The target is an AMP-binding enzyme from Micrococcales, possibly a single domain of it. Its site combines loops, a strand and a short stretch of helix, offering exposed backbone, hydrophobic side chains and some charge. The binder is a nanobody, and both chains are numbered sequentially. All structures and binding effects here are computational predictions, with no experimental measurement behind them.

Target sequence: MFIVGGFNVYPAEIENVLRQHPAVNESAVVGVDDELMGSVGRAYVALLHDADPMPGADDLAAFCKTRLANYKVPRSFVIVNDFPRNSTGKVLKSKL

Starting nanobody: EVQLVESGGGLVQAGGSLRLSCVASGIILYEAFVAWYRQPPGNERDWVATIFQDETRYADSVKGRFTVSRDNAKNTLYLQMNSLEPEDTATYYCWDFDSEIWGQGTLVTVSS

A model of the two together, with the target as the first chain:
């Protein structure tokens, strides 16, 4: 959970929306410090290897904008090849 | 084009009240995530309050004294400020999350 302008935002809600995108394999959302809002969302996104066309950050943002309240949409998207994980395979968000 | 225009600032005695207005154009305030900020003289802008649809949030320093409301028909946001203190002296701005547009600000001076 992170806070945007006093409102609670839950990474899992955003990650569930991103999972619906046909090009998305996996995502991890974190809150990052913001001078104005306290925090805003950043989404790290691993794409499916055969995605065609390959979405960019703007495409992922547009997808979220139609499915989430505006303050829940991540301010930034970072396309990654893989995620850091612990021994059980869980994504280590602290290492992002 | 998004435009936000604040008004209602002025000089008030400590313990007094003021109501600020923020008139919006180019957005529908009910659908927007909008916040009030204030900038004390010589300091950074501080978050005051946020409204989204029917929910509001307040900074601890103003909770119980300030109230945000909205008139959807006039597309206008209000900040009712009660029990004003000299520390509330600042220029007050409204701000829209999506467009990142600021209003021009309205000055509030609270004298002791």
């Amino acid at each position: 959970m992170f806070i945007v302008g006093g409102f609670n935002v839950y990474p899992a809600e955003i990650e569930n929306v991103l999972r619906q995108h046909p090009a998305v394999n996996e995502s991890a959302v974190v809150g990052v410090d913001d001078e104005l809002m306290g925090s805003v969302g950043r989404a790290y996104v691993a794409l499916l290897h055969d995605a065609d066309p390959m979405p960019g950050a703007d495409d992922l943002a547009a997808f979220c904008k139609t499915r989430l309240a505006n303050y829940k949409v991540p301010r930034s998207f970072v396309i990654v090849n893989d995620f850091p994980r612990n021994s059980t395979g869980k994504v280590l968000k602290s290492k992002l | 084009e998004v435009q936000l225009v604040e008004s209602g600032g002025g000089l008030v005695q400590a313990g007094g009240s003021l109501r600020l207005s923020c008139v919006a154009s180019g957005i529908i305030l009910y659908e927007a995530f909008v916040a009030w900020y204030r900038q004390p003289p010589g300091n950074e802008r501080d978050w005051v309050a946020t409204i989204f649809q029917d929910e509001t949030r307040y900074a601890d320093s103003v909770k119980g004294r300030f109230t945000v409301s909205r008139d959807n028909a006039k597309n206008t946001l209000y900040l009712q400020m009660n029990s004003l203190e000299p520390e509330d002296t600042a220029t007050y701005y409204c701000w829209d999350f999506d467009s990142e547009i600021w209003g021009q600000g309205t000055l509030v001076t609270v004298s002791s």

The target presents Gly5 and Gly6 beside the strand residue Phe7, a loop bearing Leu36 and Met37, Ala69 next to the helical Asn70 and Tyr71, and Arg75. The nanobody meets these with all three CDRs and part of its framework. Each candidate is compared with the template, the best design so far, which is initially the starting nanobody. Mutations are always in the binder.

The first candidate combines Phe33His in CDR1 with Thr56Gly in CDR2 and is expected to reduce affinity sharply. Phe33 lies against the target's Val4, Gly5, Phe7, Met37 and Tyr71, whereas Thr56 only grazes Phe7. The candidate has no reliable pose, perhaps because histidine is too polar for that patch.

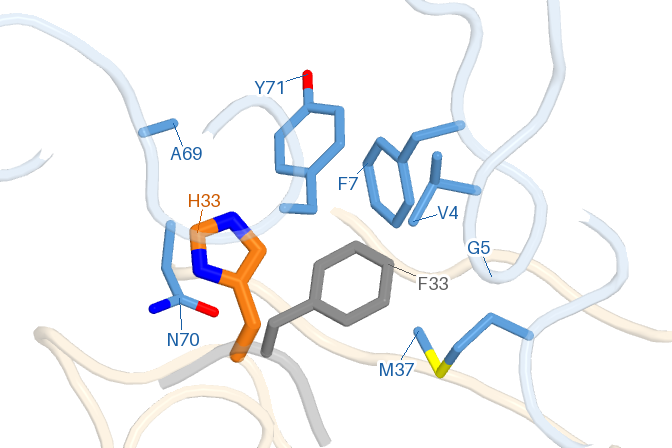
Phe33His near the target's Phe7, Met37 and Tyr71, with the old side chain gray, the new one orange and target residues blue. Each close-up shows one of several predicted models, with close polar atoms joined by dashes; a bond that most other predictions lack is treated as absent in the text.

Phe97Ile with Asp98Leu, both in CDR3, gives a large expected drop in affinity. Phe97 contacts the target's Val4, Met37, Asn70, Tyr71 and Arg75, and its backbone hydrogen-bonds to Arg75. Asp98 just brushes the target's Asn70. No dependable pose emerges, so losing the ring cannot be separated from losing the acid.

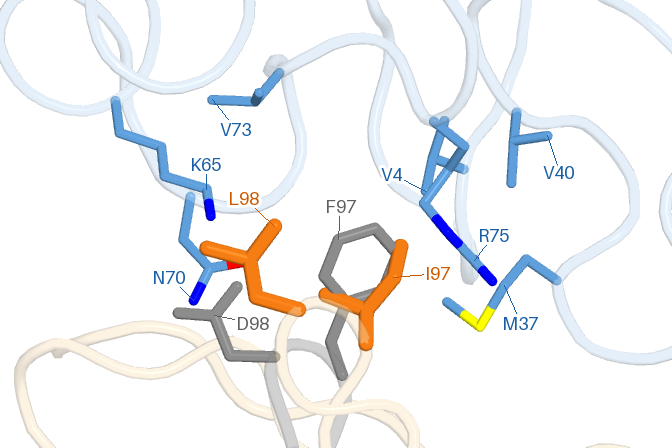
Phe97Ile and Asp98Leu with the target's Met37, Asn70 and Arg75.

Glu31Gln in CDR1 and Glu100Trp in CDR3 are also expected to reduce affinity greatly. Either residue at 31 scarcely reaches the target's Asn70. Trp100 still rests on the target's Arg75 but cannot make the glutamate's salt bridge, a plausible cost, and Phe97 slips off Asn70.

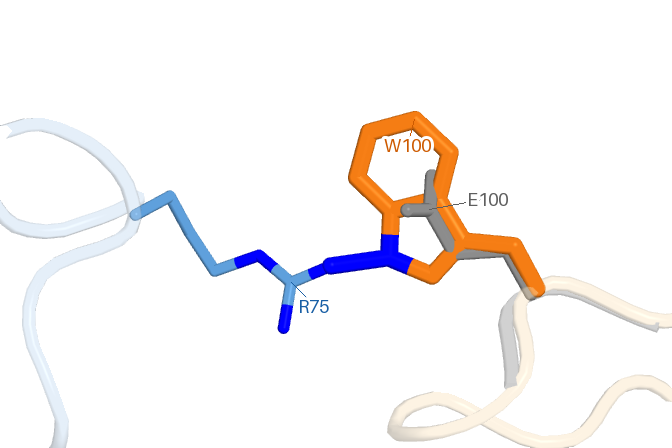
Glu100Trp beside the target's Arg75.

With Thr50Gln in CDR2 and Phe97Glu, expected affinity falls steeply. In the template, Thr50 hydrogen-bonds to the backbone of the target's Gly5 and lies against Phe7. The candidate cannot be placed with confidence. Glutamine may be too long for the threonine's place, and glutamate brings charge to partly hydrophobic surroundings.

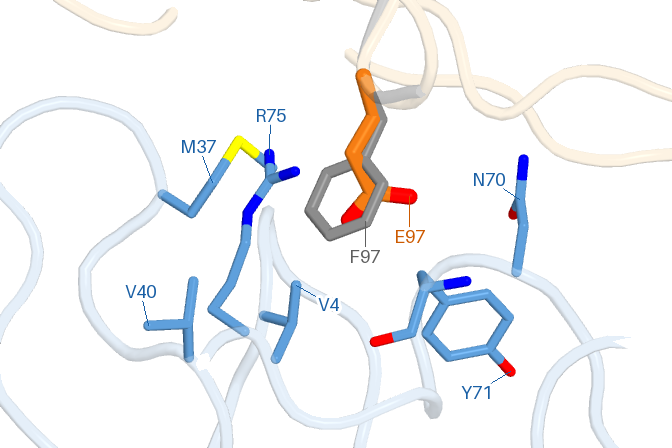
Phe97Glu, overlaid on the template's pose, with the target's Val4, Met37 and Arg75.

Phe97Asp plus Glu100Asp is expected to reduce affinity by a wide margin. The pair removes the ring at 97 and shortens the acid that pairs with the target's Arg75. No credible pose remains, suggesting that simply gathering negative charge near this arginine is insufficient.

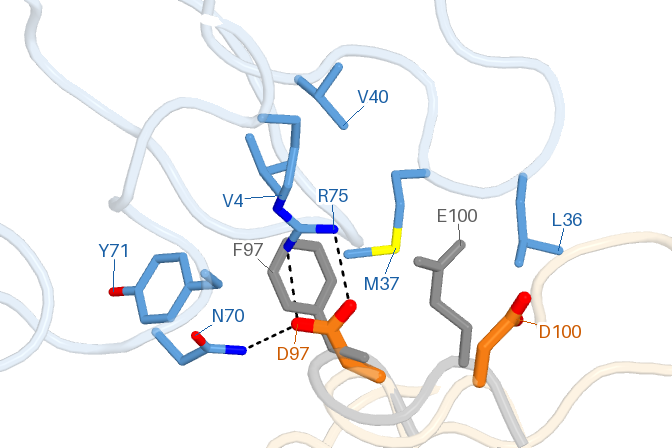
Phe97Asp and Glu100Asp with the target's Met37, Tyr71 and Arg75.

A candidate carrying Ala32Ser in CDR1 and Gln53Gly in CDR2 is expected to reduce affinity. Serine gives up the alanine's faint contact with the target's Asn70, and position 53 makes no lasting contact in either form. Elsewhere, Phe97 leaves the target's Val4 and Glu100 stops packing against Arg75, so the effect may be indirect, through loop shape.

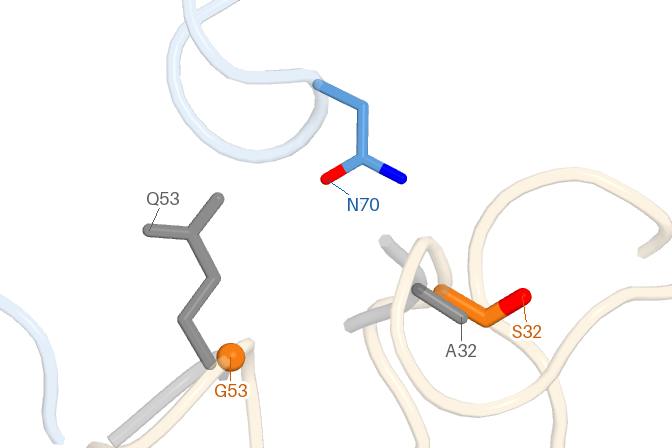
Ala32Ser and Gln53Gly, shown with the target's Asn70.

For Phe33Tyr with Arg57Thr in CDR2, the expectation is a severe loss of affinity. Arg57 lies along the target's Gly6 and Phe7 and hydrogen-bonds to the Gly6 backbone. The candidate's pose is uncertain. Threonine may lack the reach, or the tyrosine hydroxyl may fit poorly in the hydrophobic patch around position 33.

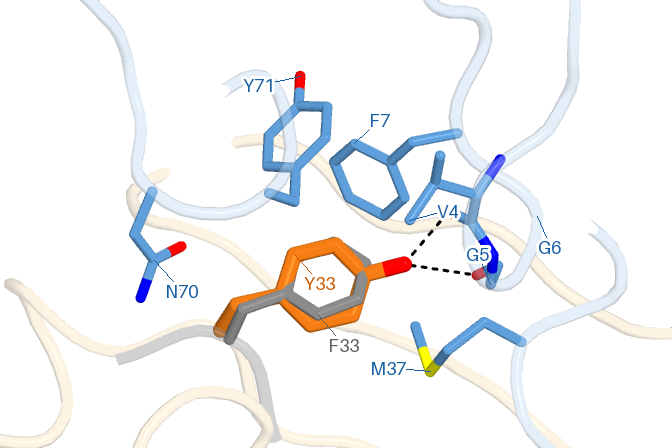
Phe33Tyr among the target's Val4, Phe7, Met37 and Tyr71.

Thr50Val and Glu100Val together are expected to reduce affinity substantially. Valine has nearly threonine's shape but no hydroxyl to offer the target's Gly5 backbone, and at 100 it has no charge for Arg75. Either loss could explain why no reliable pose is found.

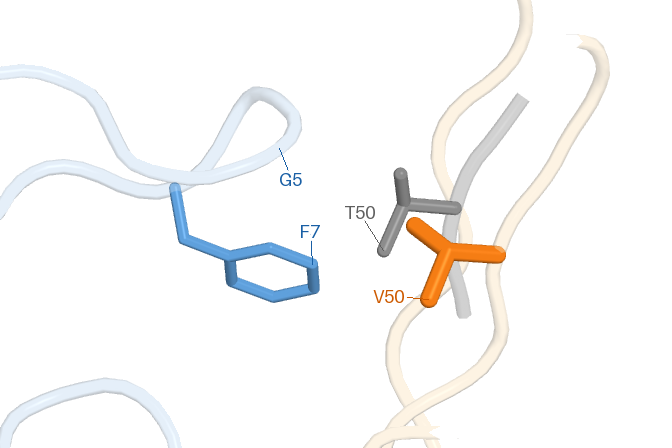
Thr50Val next to the target's Gly5 and Phe7.

Phe52Trp with Arg57Lys, both in CDR2, is expected to enhance affinity. Trp52 keeps the phenylalanine's contacts with the target's Phe7, Ala69 and Tyr71 and extends to Asn70. Lys57 stays against the target's Gly6 and Phe7, without the arginine's hydrogen bond. The binder's Tyr37 gains the target's Met37, while Phe33 loses Gly5 and Glu100 loses its salt bridge. The broader ring may outweigh these losses, though neither mutation is tested alone. Both enter the template.

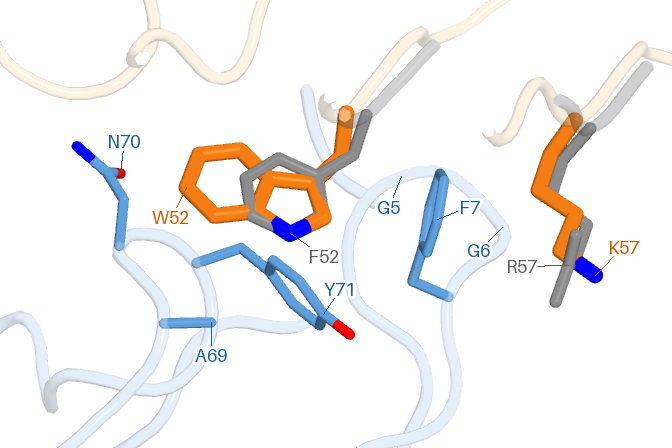
Phe52Trp and Arg57Lys against the target's Gly6, Phe7, Asn70 and Tyr71.

On this new template, Ala35Lys in CDR1 with Phe97Met is expected to reduce affinity heavily. Ala35 sits at the very edge of the target's Met37, where a long, charged lysine may be hard to accommodate. Methionine replaces the widely contacting ring at 97 with a flexible chain. The pose becomes unreliable, leaving the cause open.

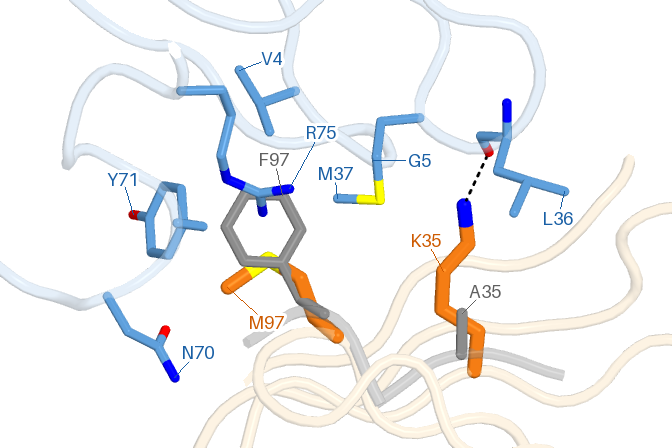
Phe97Met and Ala35Lys near the target's Leu36, Met37 and Arg75.

Pairing Phe33Ile with Thr56Trp brings a marked fall in expected affinity. Ile33 retains the target's Phe7 and Tyr71 and adds Asn70, but releases Val4 and Met37. Trp56, like threonine, hardly meets Phe7. The binder's Tyr37 loses the target's Met37, and Phe97 loses Val4 and Asn70. A new hydrogen bond from Asp98 to the target's Asn70 apparently does not compensate.

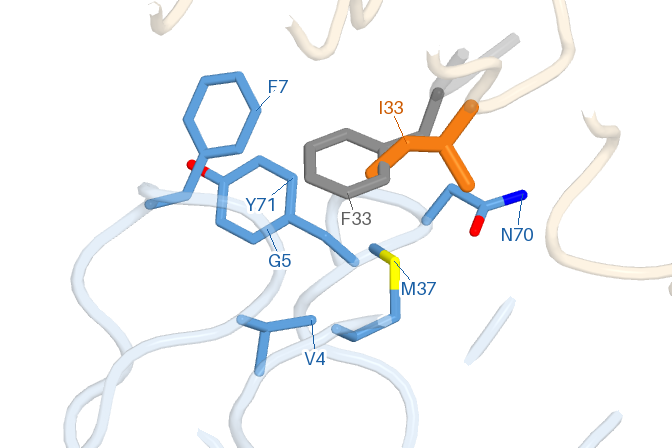
Phe33Ile with the target's Phe7, Met37, Asn70 and Tyr71.

The reversion Trp52Phe, combined with Phe97Arg, is expected to reduce affinity. Phe52 no longer reaches the target's Asn70. Arg97 contacts the target's Met37 and Tyr71 and hydrogen-bonds to the Asn70 backbone, but sets its positive charge against Arg75, probably at a cost. Asp98 bonds to Asn70 and Glu100 trades packing on Arg75 for a salt bridge, while the binder's Tyr37 loses Met37.

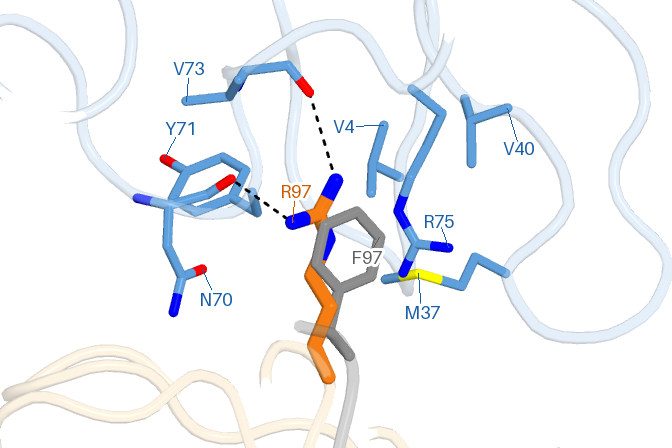
Phe97Arg near the target's Met37, Asn70 and Arg75.

Expected affinity drops considerably with Glu55Leu in CDR2 and Glu100Tyr. The new side chains keep the old partners, the target's Phe7 and Arg75 respectively. Trp52 loses Phe7, however, and Phe97 loses Asn70, which Phe33 and Asp98 now contact. These shifts do not clearly explain so large a decline, and removing the acids may contribute.

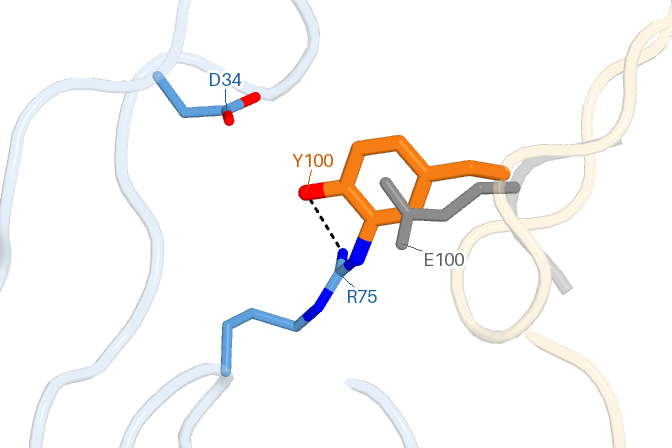
Glu100Tyr with the target's Asp34 and Arg75.

Phe33Ala with Thr50Arg is expected to reduce affinity drastically. Alanine strips away most of the side chain that met the target's Val4, Phe7, Met37 and Tyr71, while arginine adds bulk and charge where threonine bonded to Gly5. No trustworthy pose results, and either change could be responsible.

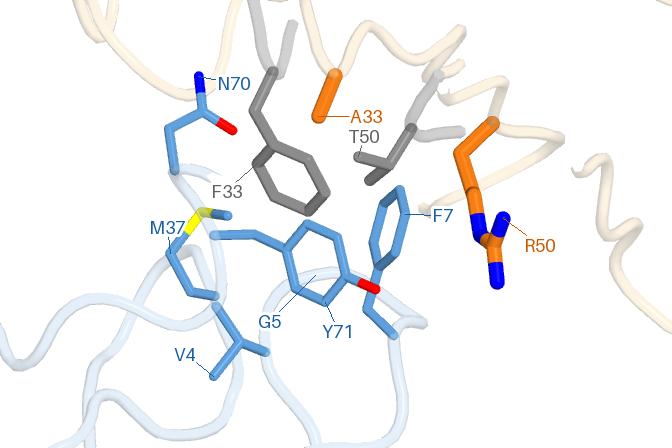
Phe33Ala and Thr50Arg with the target's Gly5, Phe7 and Tyr71.

Thr50Glu and Lys57Leu likewise carry a large expected penalty in affinity. Both original residues adjoin the target's Gly5 to Phe7 stretch, and the candidate has no settled pose. Glutamate cannot normally donate a hydrogen bond as threonine does, and leucine lacks lysine's length and charge.

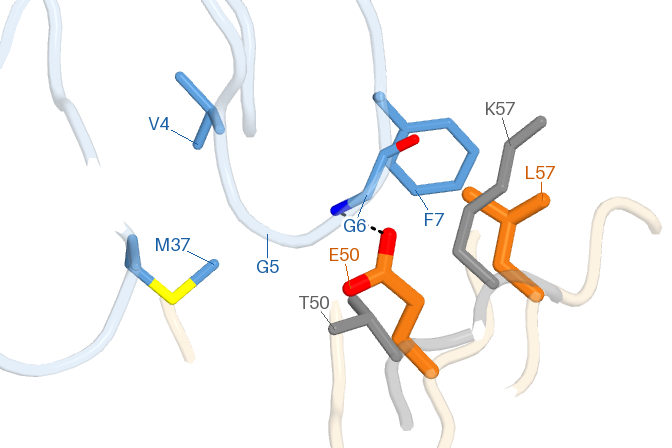
Thr50Glu and Lys57Leu along the target's Gly5, Gly6 and Phe7.

Introducing Phe33Arg and Glu55Val is expected to reduce affinity strongly. Both positions contact the target's Phe7 in the template, and the candidate cannot be positioned reliably. A charged arginine in the largely hydrophobic surroundings of position 33 is a likely difficulty, though valine may share the blame.

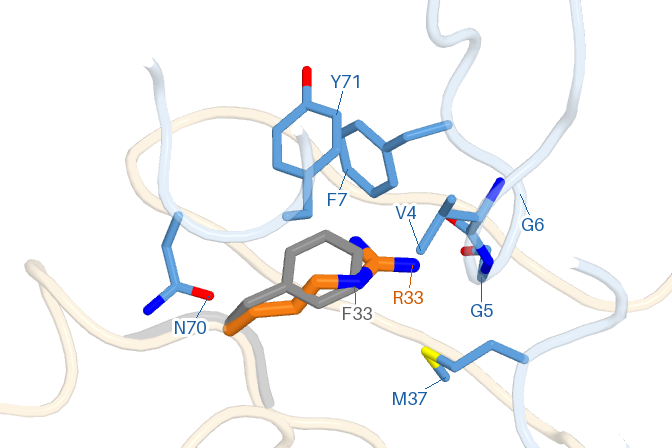
Phe33Arg, overlaid on the template's pose, near the target's Phe7, Met37 and Tyr71.

Phe33Leu together with Phe97Val is expected to enhance affinity. Leu33 contacts just the target's Asn70 and Tyr71, and Val97 keeps only Met37, giving up even the backbone bond to Arg75. The binder's Tyr37 loses Met37 and Glu100 leaves Arg75. In exchange, Thr50 packs against the target's Gly5, and Asp98 both hydrogen-bonds to Asn70 and forms a salt bridge with Arg75. The smaller side chains may let the loops settle differently. The Asn70 bond also appeared in poorer candidates, so the salt bridge is the more distinctive gain. Both mutations join the template.

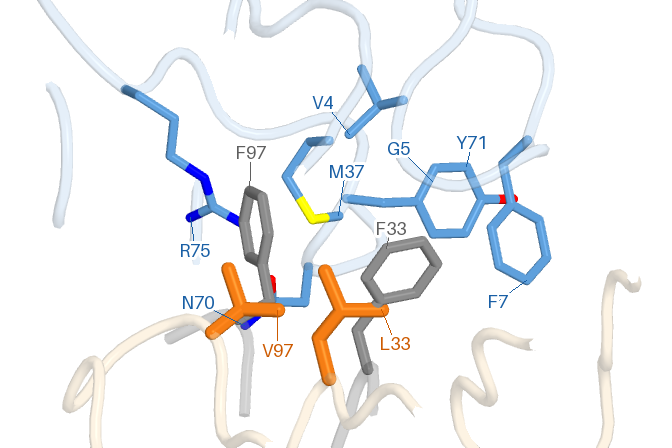
Leu33 and Val97 replacing phenylalanines near the target's Met37, Asn70, Tyr71 and Arg75.

Leu33Asn with Trp52Tyr is expected to reduce affinity greatly. Both original residues rest on the target's Asn70 and Tyr71, with Trp52 also covering Phe7 and Ala69. No convincing pose survives, possibly because a polar amide and a smaller ring provide too little hydrophobic cover. The template stands.

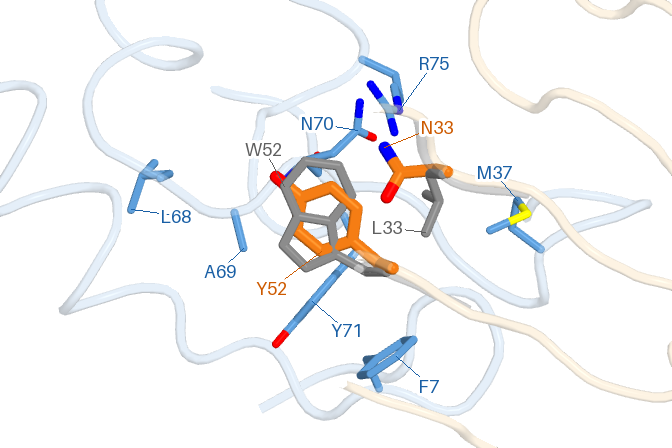
Trp52Tyr and Leu33Asn, overlaid on the template's pose, with the target's Phe7, Asn70 and Tyr71.

The best design overall carries Phe33Leu, Phe52Trp, Arg57Lys and Phe97Val. It is expected to have much higher affinity than the start, although its modelled interface is only moderately certain.

Final nanobody: EVQLVESGGGLVQAGGSLRLSCVASGIILYEALVAWYRQPPGNERDWVATIWQDETKYADSVKGRFTVSRDNAKNTLYLQMNSLEPEDTATYYCWDVDSEIWGQGTLVTVSS

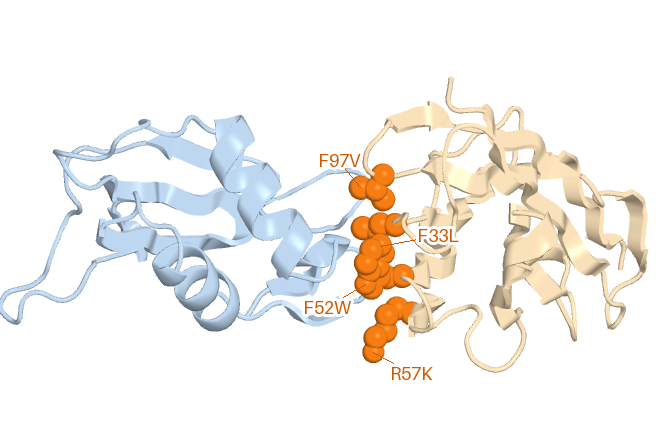
The whole final complex, with the target pale blue, the binder pale orange and the changed side chains as orange spheres.

The predictions favor hydrophobic cover over the target's Phe7 and its Ala69 to Tyr71 stretch, supplied by a broad aromatic at binder position 52 and leucine at 33. Glu55 adds contact with the target's Phe7 and a hydrogen bond to Tyr71. The target's glycine loop suits a small hydroxyl side chain at 50, where every replacement for threonine came in a candidate without a reliable pose, flanked by Trp47 and a long basic residue at 57. The binder's Tyr37, Trp95 and Trp102, never varied, hold the target's Leu36, while Trp95 and Val97 cover Met37. The target's Arg75 appears to suit a nearby acid, first Glu100 and finally Asp98.

The predictions argue against polar, charged or tiny side chains at 33, charge at 97, and replacing the acids at 55, 98 and 100. Hydrophobicity alone seems insufficient, since candidates with isoleucine at 33, or isoleucine or methionine at 97, fared badly. The binder's Glu44 also sits near the target's Glu35, a possible repulsion that remains untested. Because all mutations came in pairs, these preferences are inferences, and Leu33 with Val97, like Trp52 with Lys57, is best kept together.